Client: The target is a tetratricopeptide repeat protein from Gammaproteobacteria, and the binder is a nanobody; both are numbered sequentially along the chains shown.
Target sequence: MFLEEMVEYQRDRVTFSVFQRLALKMYRALVFKVLGKKEKLEWQQILIADCLRIVGFCKLAYWLAYKVQTKTSSEKNKFWSTHASGIALQYVGDIVGAERAFLQSQAYGCELSLSFSLQHLGKLNVELGNYELAEQQFNEALNIRYKLNRTDLAESTIRAIQGLEKLRT
Starting binder sequence: EVQLVESGGGLVQTGGSLRLSCTASGSISKFIIMGWYRQVPGTQYELVAGIFPNGYKNYEDSVKGRFTISRDNAKNTLYLQMNSLKPEDTGMYYCAGFLFSPSGFSWGQGTQVTVSS

Structure prediction before any mutation:
């Protein structure tokens, strides 16, 4: 049991577009810092953290997201920074911390935001082998996304469900 | 635009060592983040090691303790010292760097590392 490798289910892939996005977000963050636009700077820092996680700087991504989480007075930025810190914790292998962050984020967001939290909890539970719970969480996220007419987002959830079905077969 | 050129790759036996160099056409002190990535053709790029201006270093778990990233600002060079090499370390190694500008991303042409059993 201790020697079993963890399955890295549906993690984001490193692409050149992510590097380009990171460079742009870093530049925008500098501009907003110089202009004193605090909330806009925080938003770019969340987006930077997301890109840093994808390109492999997961501990830095966590630190940056957590820094925004503790300082922001914006409900939107509170949700997304908490959510981003959870994904970064998942990627470094802190599964307990990741779960706590995803659950904590639900206190700050709206119904659509909950669907993002549920989908990432589902992905985390796939990596843990908790397939029944993952399916329930994906289906809850899917139901919210359909209810809100966000079929663009529902497609991502459908792919996650299909990926889970392949793992069970 | 700052160009990055890698060197130091080659063929080495399991357990051997290589030192990769990445030389910049301009000052590397302008880079916010620098790092080494590797890829076996047809697979995903993987961050091997990264370094920041404050000296913070980040390593992929499989190379931690075996690889050391460092930079020499006077020589405008980023290094990757690779010790105790394994066949799974085989791949094309790329140097990458990020600047504060809208297109502030540089990526080298790569240097091949092949570790034989």
């Amino acid at each position: 049991m201790f020697l079993e490798e963890m399955v890295e289910y549906q993690r984001d892939r490193v692409t050149f577009s992510v590097f380009q996005r990171l460079a742009l977000k870093m530049y925008r963050a500098l501009v907003f810092k110089v202009l004193g636009k605090k909330e806009k700077l925080e938003w770019q820092q969340i987006l930077i953290a997301d890109c840093l996680r994808i390109v492999g700087f997961c501990k830095l991504a966590y630190w940056l997201a957590y820094k925004v989480q503790t300082k922001t007075s914006s409900e939107k930025n509170k949700f997304w920074s908490t959510h981003a810190s959870g994904i970064a914790l998942q990627y470094v292998g802190d599964i307990v911390g990741a779960e706590r962050a995803f659950l904590q984020s639900q206190a700050y967001g709206c119904e659509l935001s909950l669907s993002f939290s549920l989908q990432h909890l589902g992905k985390l539970n796939v990596e843990l082998g908790n397939y029944e719970l993952a399916e329930q969480q994906f289906n809850e996220a899917l139901n919210i996304r359909y209810k809100l007419n966000r079929t663009d987002l529902a497609e991502s959830t459908i792919r996650a469900i299909q990926g889970l079905e392949k793992l069970r077969t | 635009e700052v160009q990055l050129v890698e060197s130091g790759g080659g063929l080495v036996q399991t357990g051997g060592s290589l030192r990769l160099s990445c030389t910049a056409s301009g000052s590397i002190s302008k880079f916010i983040i620098m790092g080494w990535y590797r890829q076996v053709p047809g697979t995903q790029y993987e961050l091997v090691a990264g370094i920041f201006p404050n000296g913070y270093k980040n390593y992929e778990d499989s190379v931690k303790g075996r690889f050391t990233i460092s930079r020499d600002n006077a020589k405008n060079t980023l290094y990757l010292q690779m010790n105790s090499l394994k066949p799974e370390d085989t791949g094309m190694y790329y140097c990458a760097g990020f600047l504060f500008s809208p297109s502030g991303f540089s990526w080298g042409q790569g240097t091949q590392v092949t570790v034989s059993s």

Consultant: Nothing here was measured at the bench: the structures and the binding effects alike are computed predictions.

Client: Take G50F with Y56D, both in CDR2. In the baseline, Gly50 only grazes target Phe57, and Tyr56 has no lasting contact with the target. Is the G50F, Y56D variant going to bind the target worse?

Consultant: Yes, far worse, by prediction. The baseline stays as it is. Neither Phe50 nor Asp56 can be placed reliably against the target, so there are no new contacts to interpret. A bulky ring replacing glycine may be too large for this spot, but the paired edits can't be separated here.

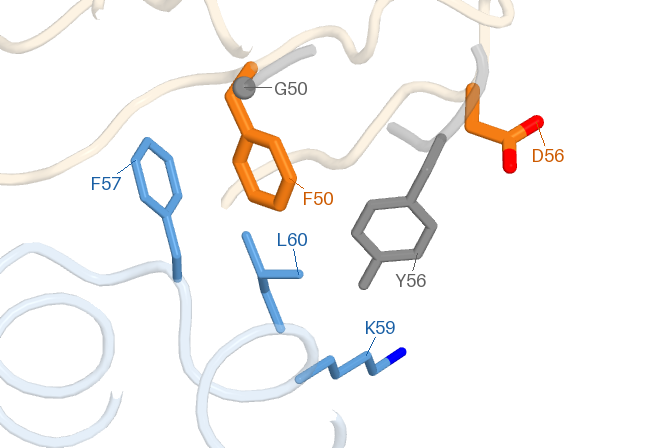
Close-up of the G50F and Y56D edits, old side chains gray and new ones orange, with target residues Phe57, Lys59 and Leu60 in blue. These views use one predicted model apiece and draw its polar contacts as dashes; the description keeps to bonds found in a majority of the models.

Client: Next is F52A, also in CDR2. Phe52 lies against target Phe57 and Leu60. Label the F52A variant as gain, loss, or neutral with respect to binding.

Consultant: Gain, as predicted, and a plain one. F52A joins the baseline. Ala52 keeps only a slight touch on target Leu60. Elsewhere, binder Tyr37 loses its contact with target Val55, and binder Phe105 loses target Phe16. The contacts therefore don't explain the improvement; they show only that the large ring at 52 is dispensable.

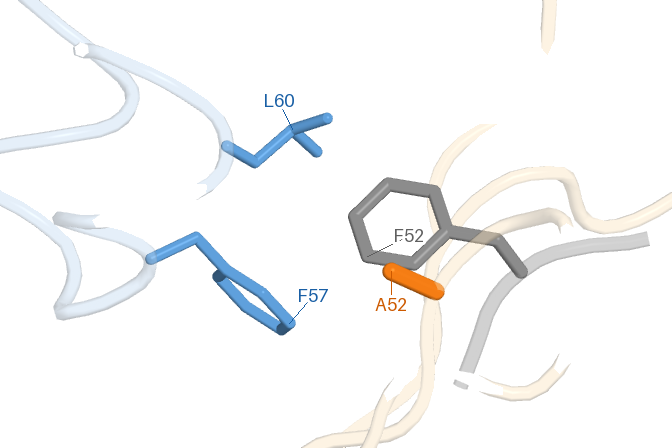
Close-up of the F52A edit, with target residues Phe57 and Leu60 drawn.

Client: With Ala52 in place, consider N58I in CDR2 together with G104F in CDR3. The Asn58 side chain hydrogen-bonds to the backbone of target Gly56, while Gly104 just brushes target Ala23. Claim: the N58I, G104F variant is a better binder than the baseline. Agree or disagree?

Consultant: Disagree; it is predicted to bind worse, so neither edit is kept. Ile58 now rests on target Phe57 and Phe104 on target Ala23. Binder Tyr37, Pro53 and Phe105 also pick up contacts with target Val55, Leu60 and Phe16. More greasy contact doesn't help here. Losing the polar bond from Asn58 may be part of the cost, though G104F could share the blame.

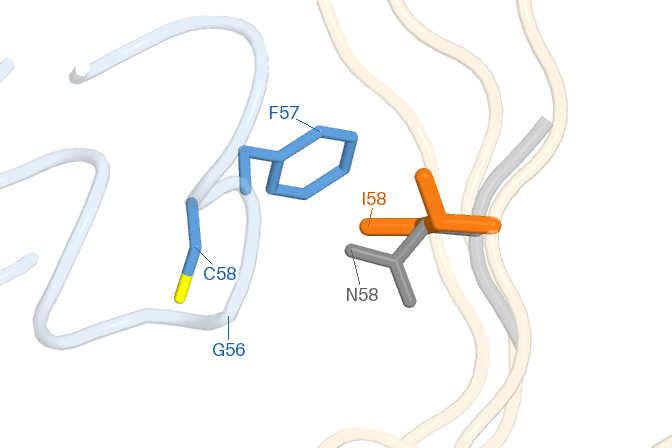
Close-up of the N58I edit, with target residues Gly56, Phe57 and Cys58 drawn.

Client: Now G50F returns, this time with P102L in CDR3. Gly50 still only skims target Phe57, and Pro102 sits against target Tyr27. Predict the consequence of G50F with P102L for target engagement.

Consultant: Probably much weaker engagement. The baseline is unchanged. Neither Phe50 nor Leu102 has a dependable predicted position at the interface. G50F has now appeared in two poor variants with different partners, which fits the idea that bulk at 50 is unwelcome. The effect of P102L alone remains unknown.

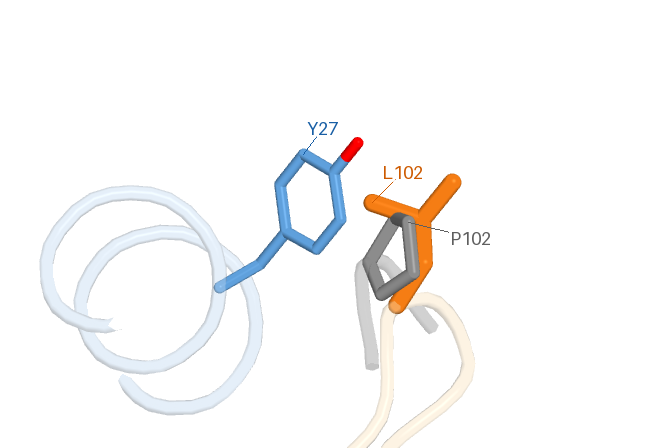
Close-up of the P102L edit, with target residue Tyr27 drawn.

Client: Stay in CDR3 with F98I and P102T. Phe98 contacts target Phe19 and Leu22; Pro102 contacts target Tyr27. Is the F98I, P102T variant going to bind the target worse?

Consultant: No, better, according to the prediction, and by a plain margin. Both edits enter the baseline alongside F52A. Ile98 keeps target Phe19 and Leu22 and adds Ala23, while Thr102 still meets target Tyr27. Binder Phe105 also regains target Phe16. A compact, greasy isoleucine may suit this patch better than a broad ring, but the pair alone doesn't show which edit matters.

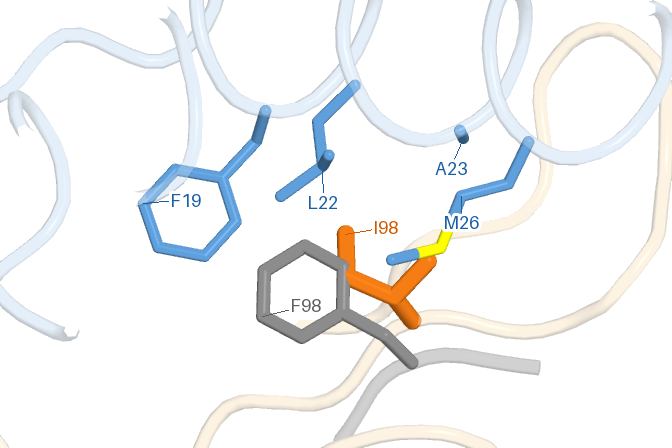
Close-up of the F98I edit, with target residues Phe19, Leu22, Ala23 and Met26 drawn.

Client: From that new baseline, try G50M in CDR2 and F105Y in CDR3. Gly50 has its usual faint touch on target Phe57; Phe105 contacts target Phe16, Phe19 and Gln20. Label the G50M, F105Y variant as gain, loss, or neutral with respect to binding.

Consultant: Loss, and a large one in the prediction. Neither edit is carried forward. The model gives no trustworthy placement for Met50 or Tyr105. Methionine is flexible but still much larger than glycine, so crowding at 50 is a reasonable suspicion. This pair can't say how much the tyrosine contributes.

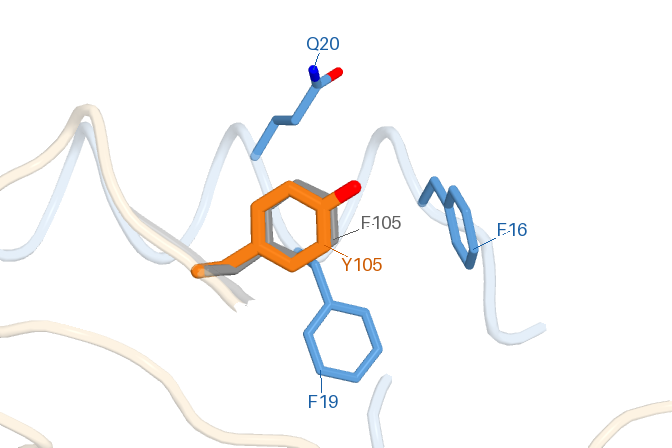
Close-up of the F105Y edit, laid onto the earlier design's pose, with target residues Phe16, Phe19 and Gln20 drawn.

Client: What about G50D with S101Q, the second edit being in CDR3? Gly50 is again at the edge of target Phe57, and Ser101 makes only slight contact with target Ala23, Leu24 and Tyr27. Claim: the G50D, S101Q variant is a better binder than the baseline. Agree or disagree?

Consultant: Disagree; the prediction is far worse binding, and the baseline holds. Neither Asp50 nor Gln101 settles into a reliable position. Aspartate brings a charge close to greasy Phe57, a likely poor match, but S101Q has not been tested separately.

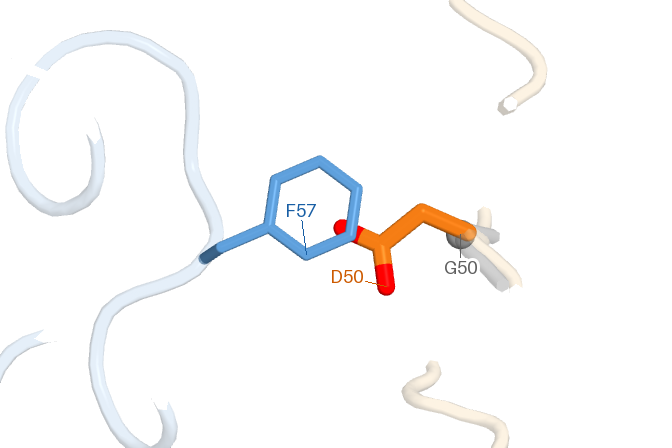
Close-up of the G50D edit, laid onto the earlier design's pose, with target residue Phe57 drawn.

Client: A single edit in CDR3, then: F105L. Phe105 spans target Phe16, Phe19 and Gln20. Predict the consequence of F105L for target engagement.

Consultant: Probably much weaker engagement, so Phe105 stays. Leu105 retains target Phe19 but loses Phe16 and Gln20. Leucine is greasy too, so greasiness alone is not enough; the likely shortfall is the lost aromatic ring and its reach. With no partner edit, the predicted loss belongs to this substitution.

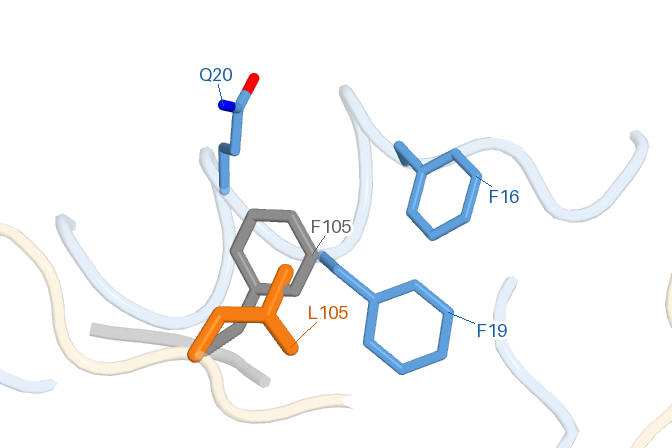
Close-up of the F105L edit, with target residues Phe16, Phe19 and Gln20 drawn.

Client: And G50I by itself in CDR2, where Gly50 hardly reaches target Phe57? Is the G50I variant going to bind the target worse?

Consultant: Yes, far worse, as modelled. Glycine is retained. Ile50 has no dependable placement, so its contacts can't be read. Here, though, no second edit confuses the result: a side chain at 50 is enough to cause the predicted loss. Lack of room is the simplest inference.

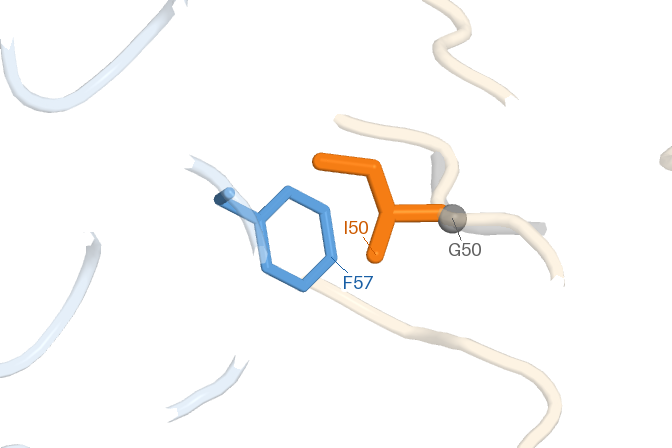
Close-up of the G50I edit, laid onto the earlier design's pose, with target residue Phe57 drawn.

Client: Let's pair I32L in CDR1 with F105L in CDR3. Ile32 lightly touches target Met26, and Phe105 covers target Phe16, Phe19 and Gln20. Label the I32L, F105L variant as gain, loss, or neutral with respect to binding.

Consultant: Loss, again predicted to be large. The baseline remains in place. Neither leucine can be positioned with any assurance. F105L alone is already predicted to do severe damage, so it probably accounts for much of this result, and I32L evidently doesn't rescue it.

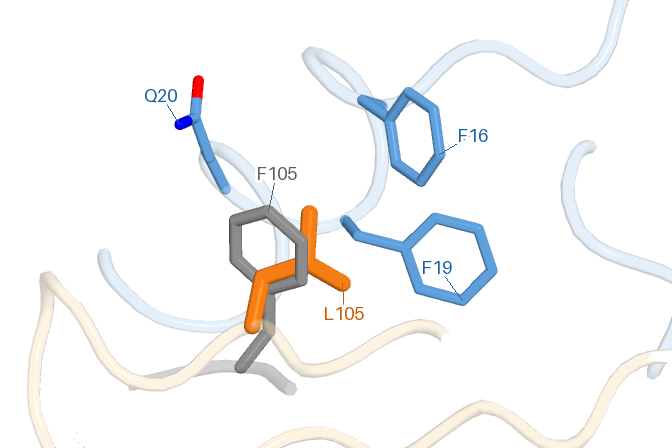
Close-up of the F105L edit, with target residues Phe16, Phe19 and Gln20 drawn.

Client: Consider I32M in CDR1 with F100Y in CDR3. Ile32 has that light touch on target Met26, while Phe100 rests against target Met26 and Leu30. Claim: the I32M, F100Y variant is a better binder than the baseline. Agree or disagree?

Consultant: Disagree; it's predicted to be about equal, and the baseline is kept. Met32 gains a firmer contact with target Met26, but Tyr100 loses steady contact with the target. One change may offset the other; the pair can't establish that.

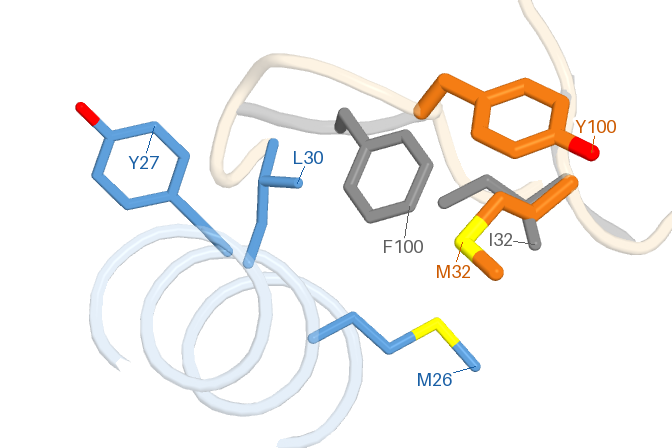
Close-up of the F100Y and I32M edits, with target residues Met26, Tyr27 and Leu30 drawn.

Client: Now Y56P in CDR2 plus F105G in CDR3. In this baseline Tyr56 lies on target Leu60, and Phe105 has its contacts with target Phe16, Phe19 and Gln20. Predict the consequence of Y56P with F105G for target engagement.

Consultant: Probably weaker engagement, so both edits are dropped. Pro56 has no lasting target contact, and Gly105 merely grazes target Phe19 and Ala23. Glycine has no side chain to replace the phenylalanine's greasy surface, a likely contributor, but the loss of Tyr56 may matter as well.

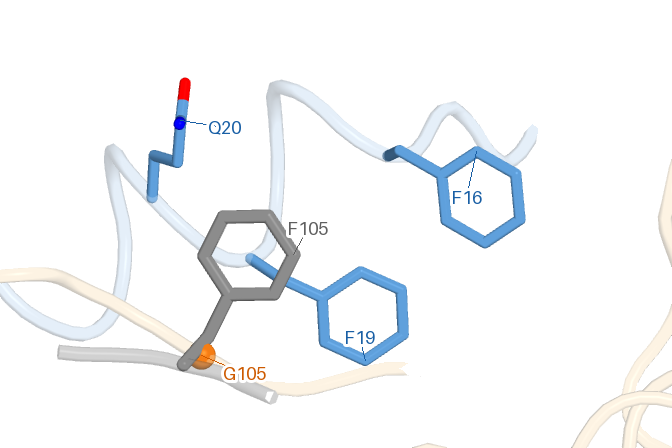
Close-up of the F105G edit, with target residues Phe16, Phe19 and Gln20 drawn.

Client: Turn to I98K in CDR3. Ile98 sits against target Phe19, Leu22 and Ala23. Is the I98K variant going to bind the target worse?

Consultant: Yes, far worse in the prediction, and Ile98 stays. No reliable position emerges for Lys98. Its positive charge is probably costly beside such a greasy patch, and this edit stands alone.

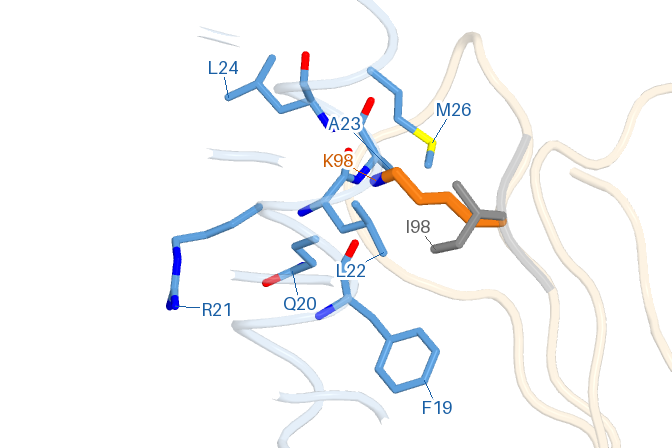
Close-up of the I98K edit, laid onto the earlier design's pose, with target residues Phe19, Gln20, Arg21, Leu22, Ala23, Leu24 and Met26 drawn.

Client: Then I98F, restoring the original residue while Thr102 stays. Ile98 has the same three contacts: target Phe19, Leu22 and Ala23. Label the I98F variant as gain, loss, or neutral with respect to binding.

Consultant: Loss, predicted to be large; the baseline keeps isoleucine. Phe98 still meets target Phe19 and Leu22 but gives up Ala23. Phenylalanine is greasy as well, so size and shape are the likelier problem. This single edit also clarifies the earlier pair: with Thr102 present, Ile98 is strongly favored over Phe98.

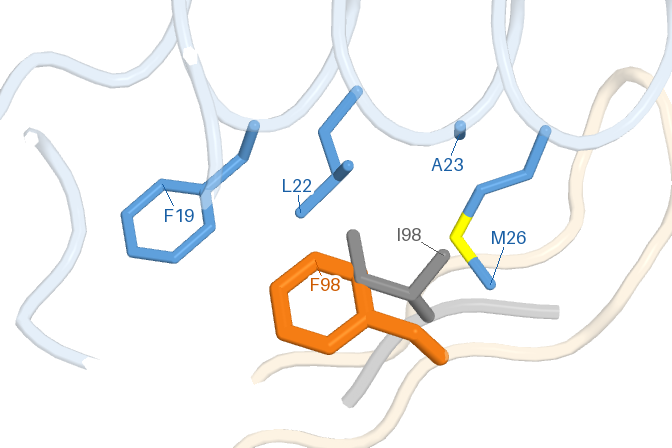
Close-up of the I98F edit, with target residues Phe19, Leu22, Ala23 and Met26 drawn.

Client: Another CDR3 pair: I98Y and T102S. Ile98 touches target Phe19, Leu22 and Ala23; Thr102 touches target Tyr27. Claim: the I98Y, T102S variant is a better binder than the baseline. Agree or disagree?

Consultant: Disagree; it is predicted to bind far worse, and neither edit is adopted. Tyr98 reaches target Leu22, Ala23 and Met26 but loses Phe19. Ser102 keeps target Tyr27, while binder Tyr45 loses target Val14. Another large ring at 98 is a plausible culprit, though T102S isn't isolated.

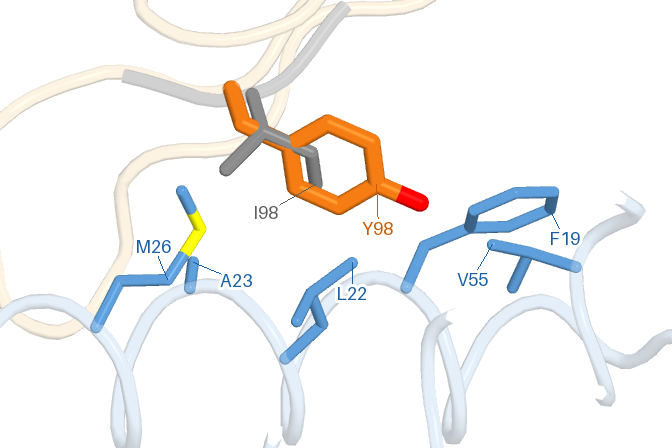
Close-up of the I98Y edit, with target residues Phe19, Leu22, Ala23, Met26 and Val55 drawn.

Client: How about I33V in CDR1 with T102F in CDR3? Ile33 rests on target Phe57, and Thr102 on target Tyr27. Predict the consequence of I33V with T102F for target engagement.

Consultant: Probably weaker engagement, leaving the baseline as it was. Val33 still contacts target Phe57, but Phe102 has no steady contact with the target. The larger ring may fit poorly near Tyr27, although the slightly smaller valine could also contribute.

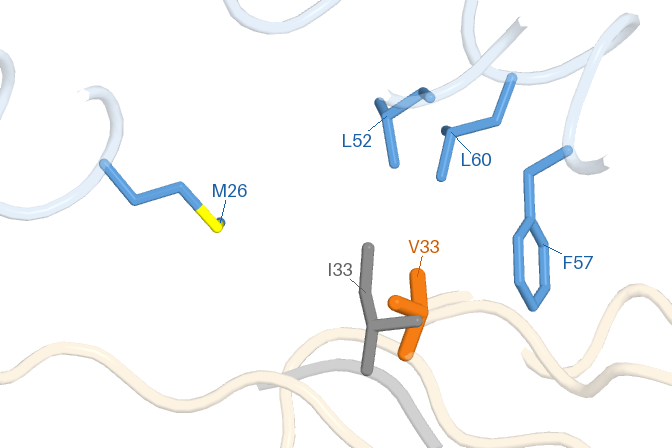
Close-up of the I33V edit, with target residues Met26, Leu52, Phe57 and Leu60 drawn.

Client: Finally, I32L in CDR1 with F105Y in CDR3. Ile32 lightly touches target Met26; Phe105 contacts target Phe16, Phe19 and Gln20. Is the I32L, F105Y variant going to bind the target worse?

Consultant: Yes, worse, by prediction, so the baseline stands. Leu32 makes a fuller contact with target Met26, yet Tyr105 loses Phe16 while keeping Phe19 and Gln20. The added polar hydroxyl may be unwelcome in this greasy area, but the pair leaves that uncertain.

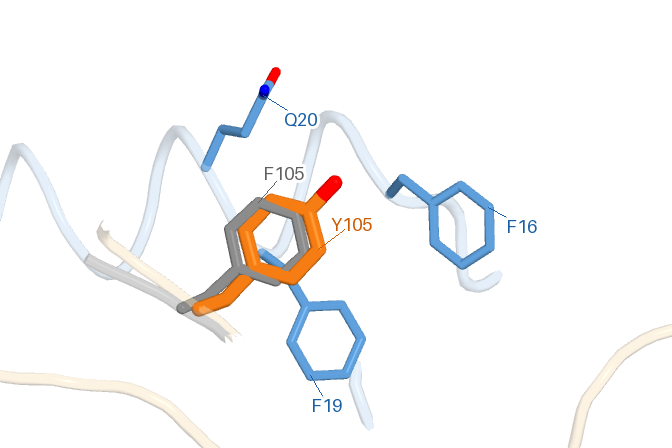
Close-up of the F105Y edit, with target residues Phe16, Phe19 and Gln20 drawn.

Client: Which design is best overall, and what does this target want from a binder?

Consultant: The best is the baseline carrying F52A, F98I and P102T, predicted to bind far better than the start.
Final binder sequence: EVQLVESGGGLVQTGGSLRLSCTASGSISKFIIMGWYRQVPGTQYELVAGIAPNGYKNYEDSVKGRFTISRDNAKNTLYLQMNSLKPEDTGMYYCAGILFSTSGFSWGQGTQVTVSS

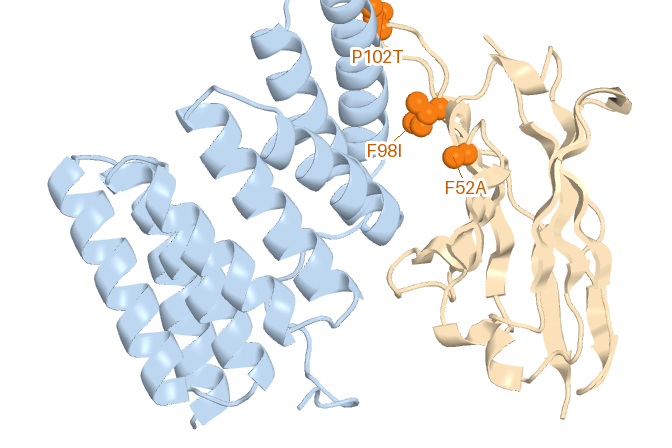
The whole final complex, target pale blue and binder pale orange, with the side chains that differ from the start as orange spheres.

Consultant: The predictions favor a greasy binder surface across the target's helices. Phe105 and Trp107 meet target Phe16 and Phe19. At 105, keep phenylalanine: leucine alone is predicted to be costly, and the variants with tyrosine or glycine also lose, though alongside other edits. At 98, choose compact isoleucine; phenylalanine and lysine each fail alone, and tyrosine fails in a pair.

Keep glycine at 50. Isoleucine alone is predicted to be harmful there, and every paired replacement loses too. Alanine is favored over phenylalanine at 52, although the contacts don't say why. Asn58 looks worth keeping for its polar bond, with the doubt that its replacement was tested beside G104F.

Near target Tyr27, threonine at 102 belongs to the best design, but its own contribution is unproven. Tyr37 and Leu47 also support the interface around target Val55, Gly56 and Phe57, and neither has been varied. Above all, avoid bulk at 50, charge at 98, and the assumption that more contacts must mean stronger predicted binding.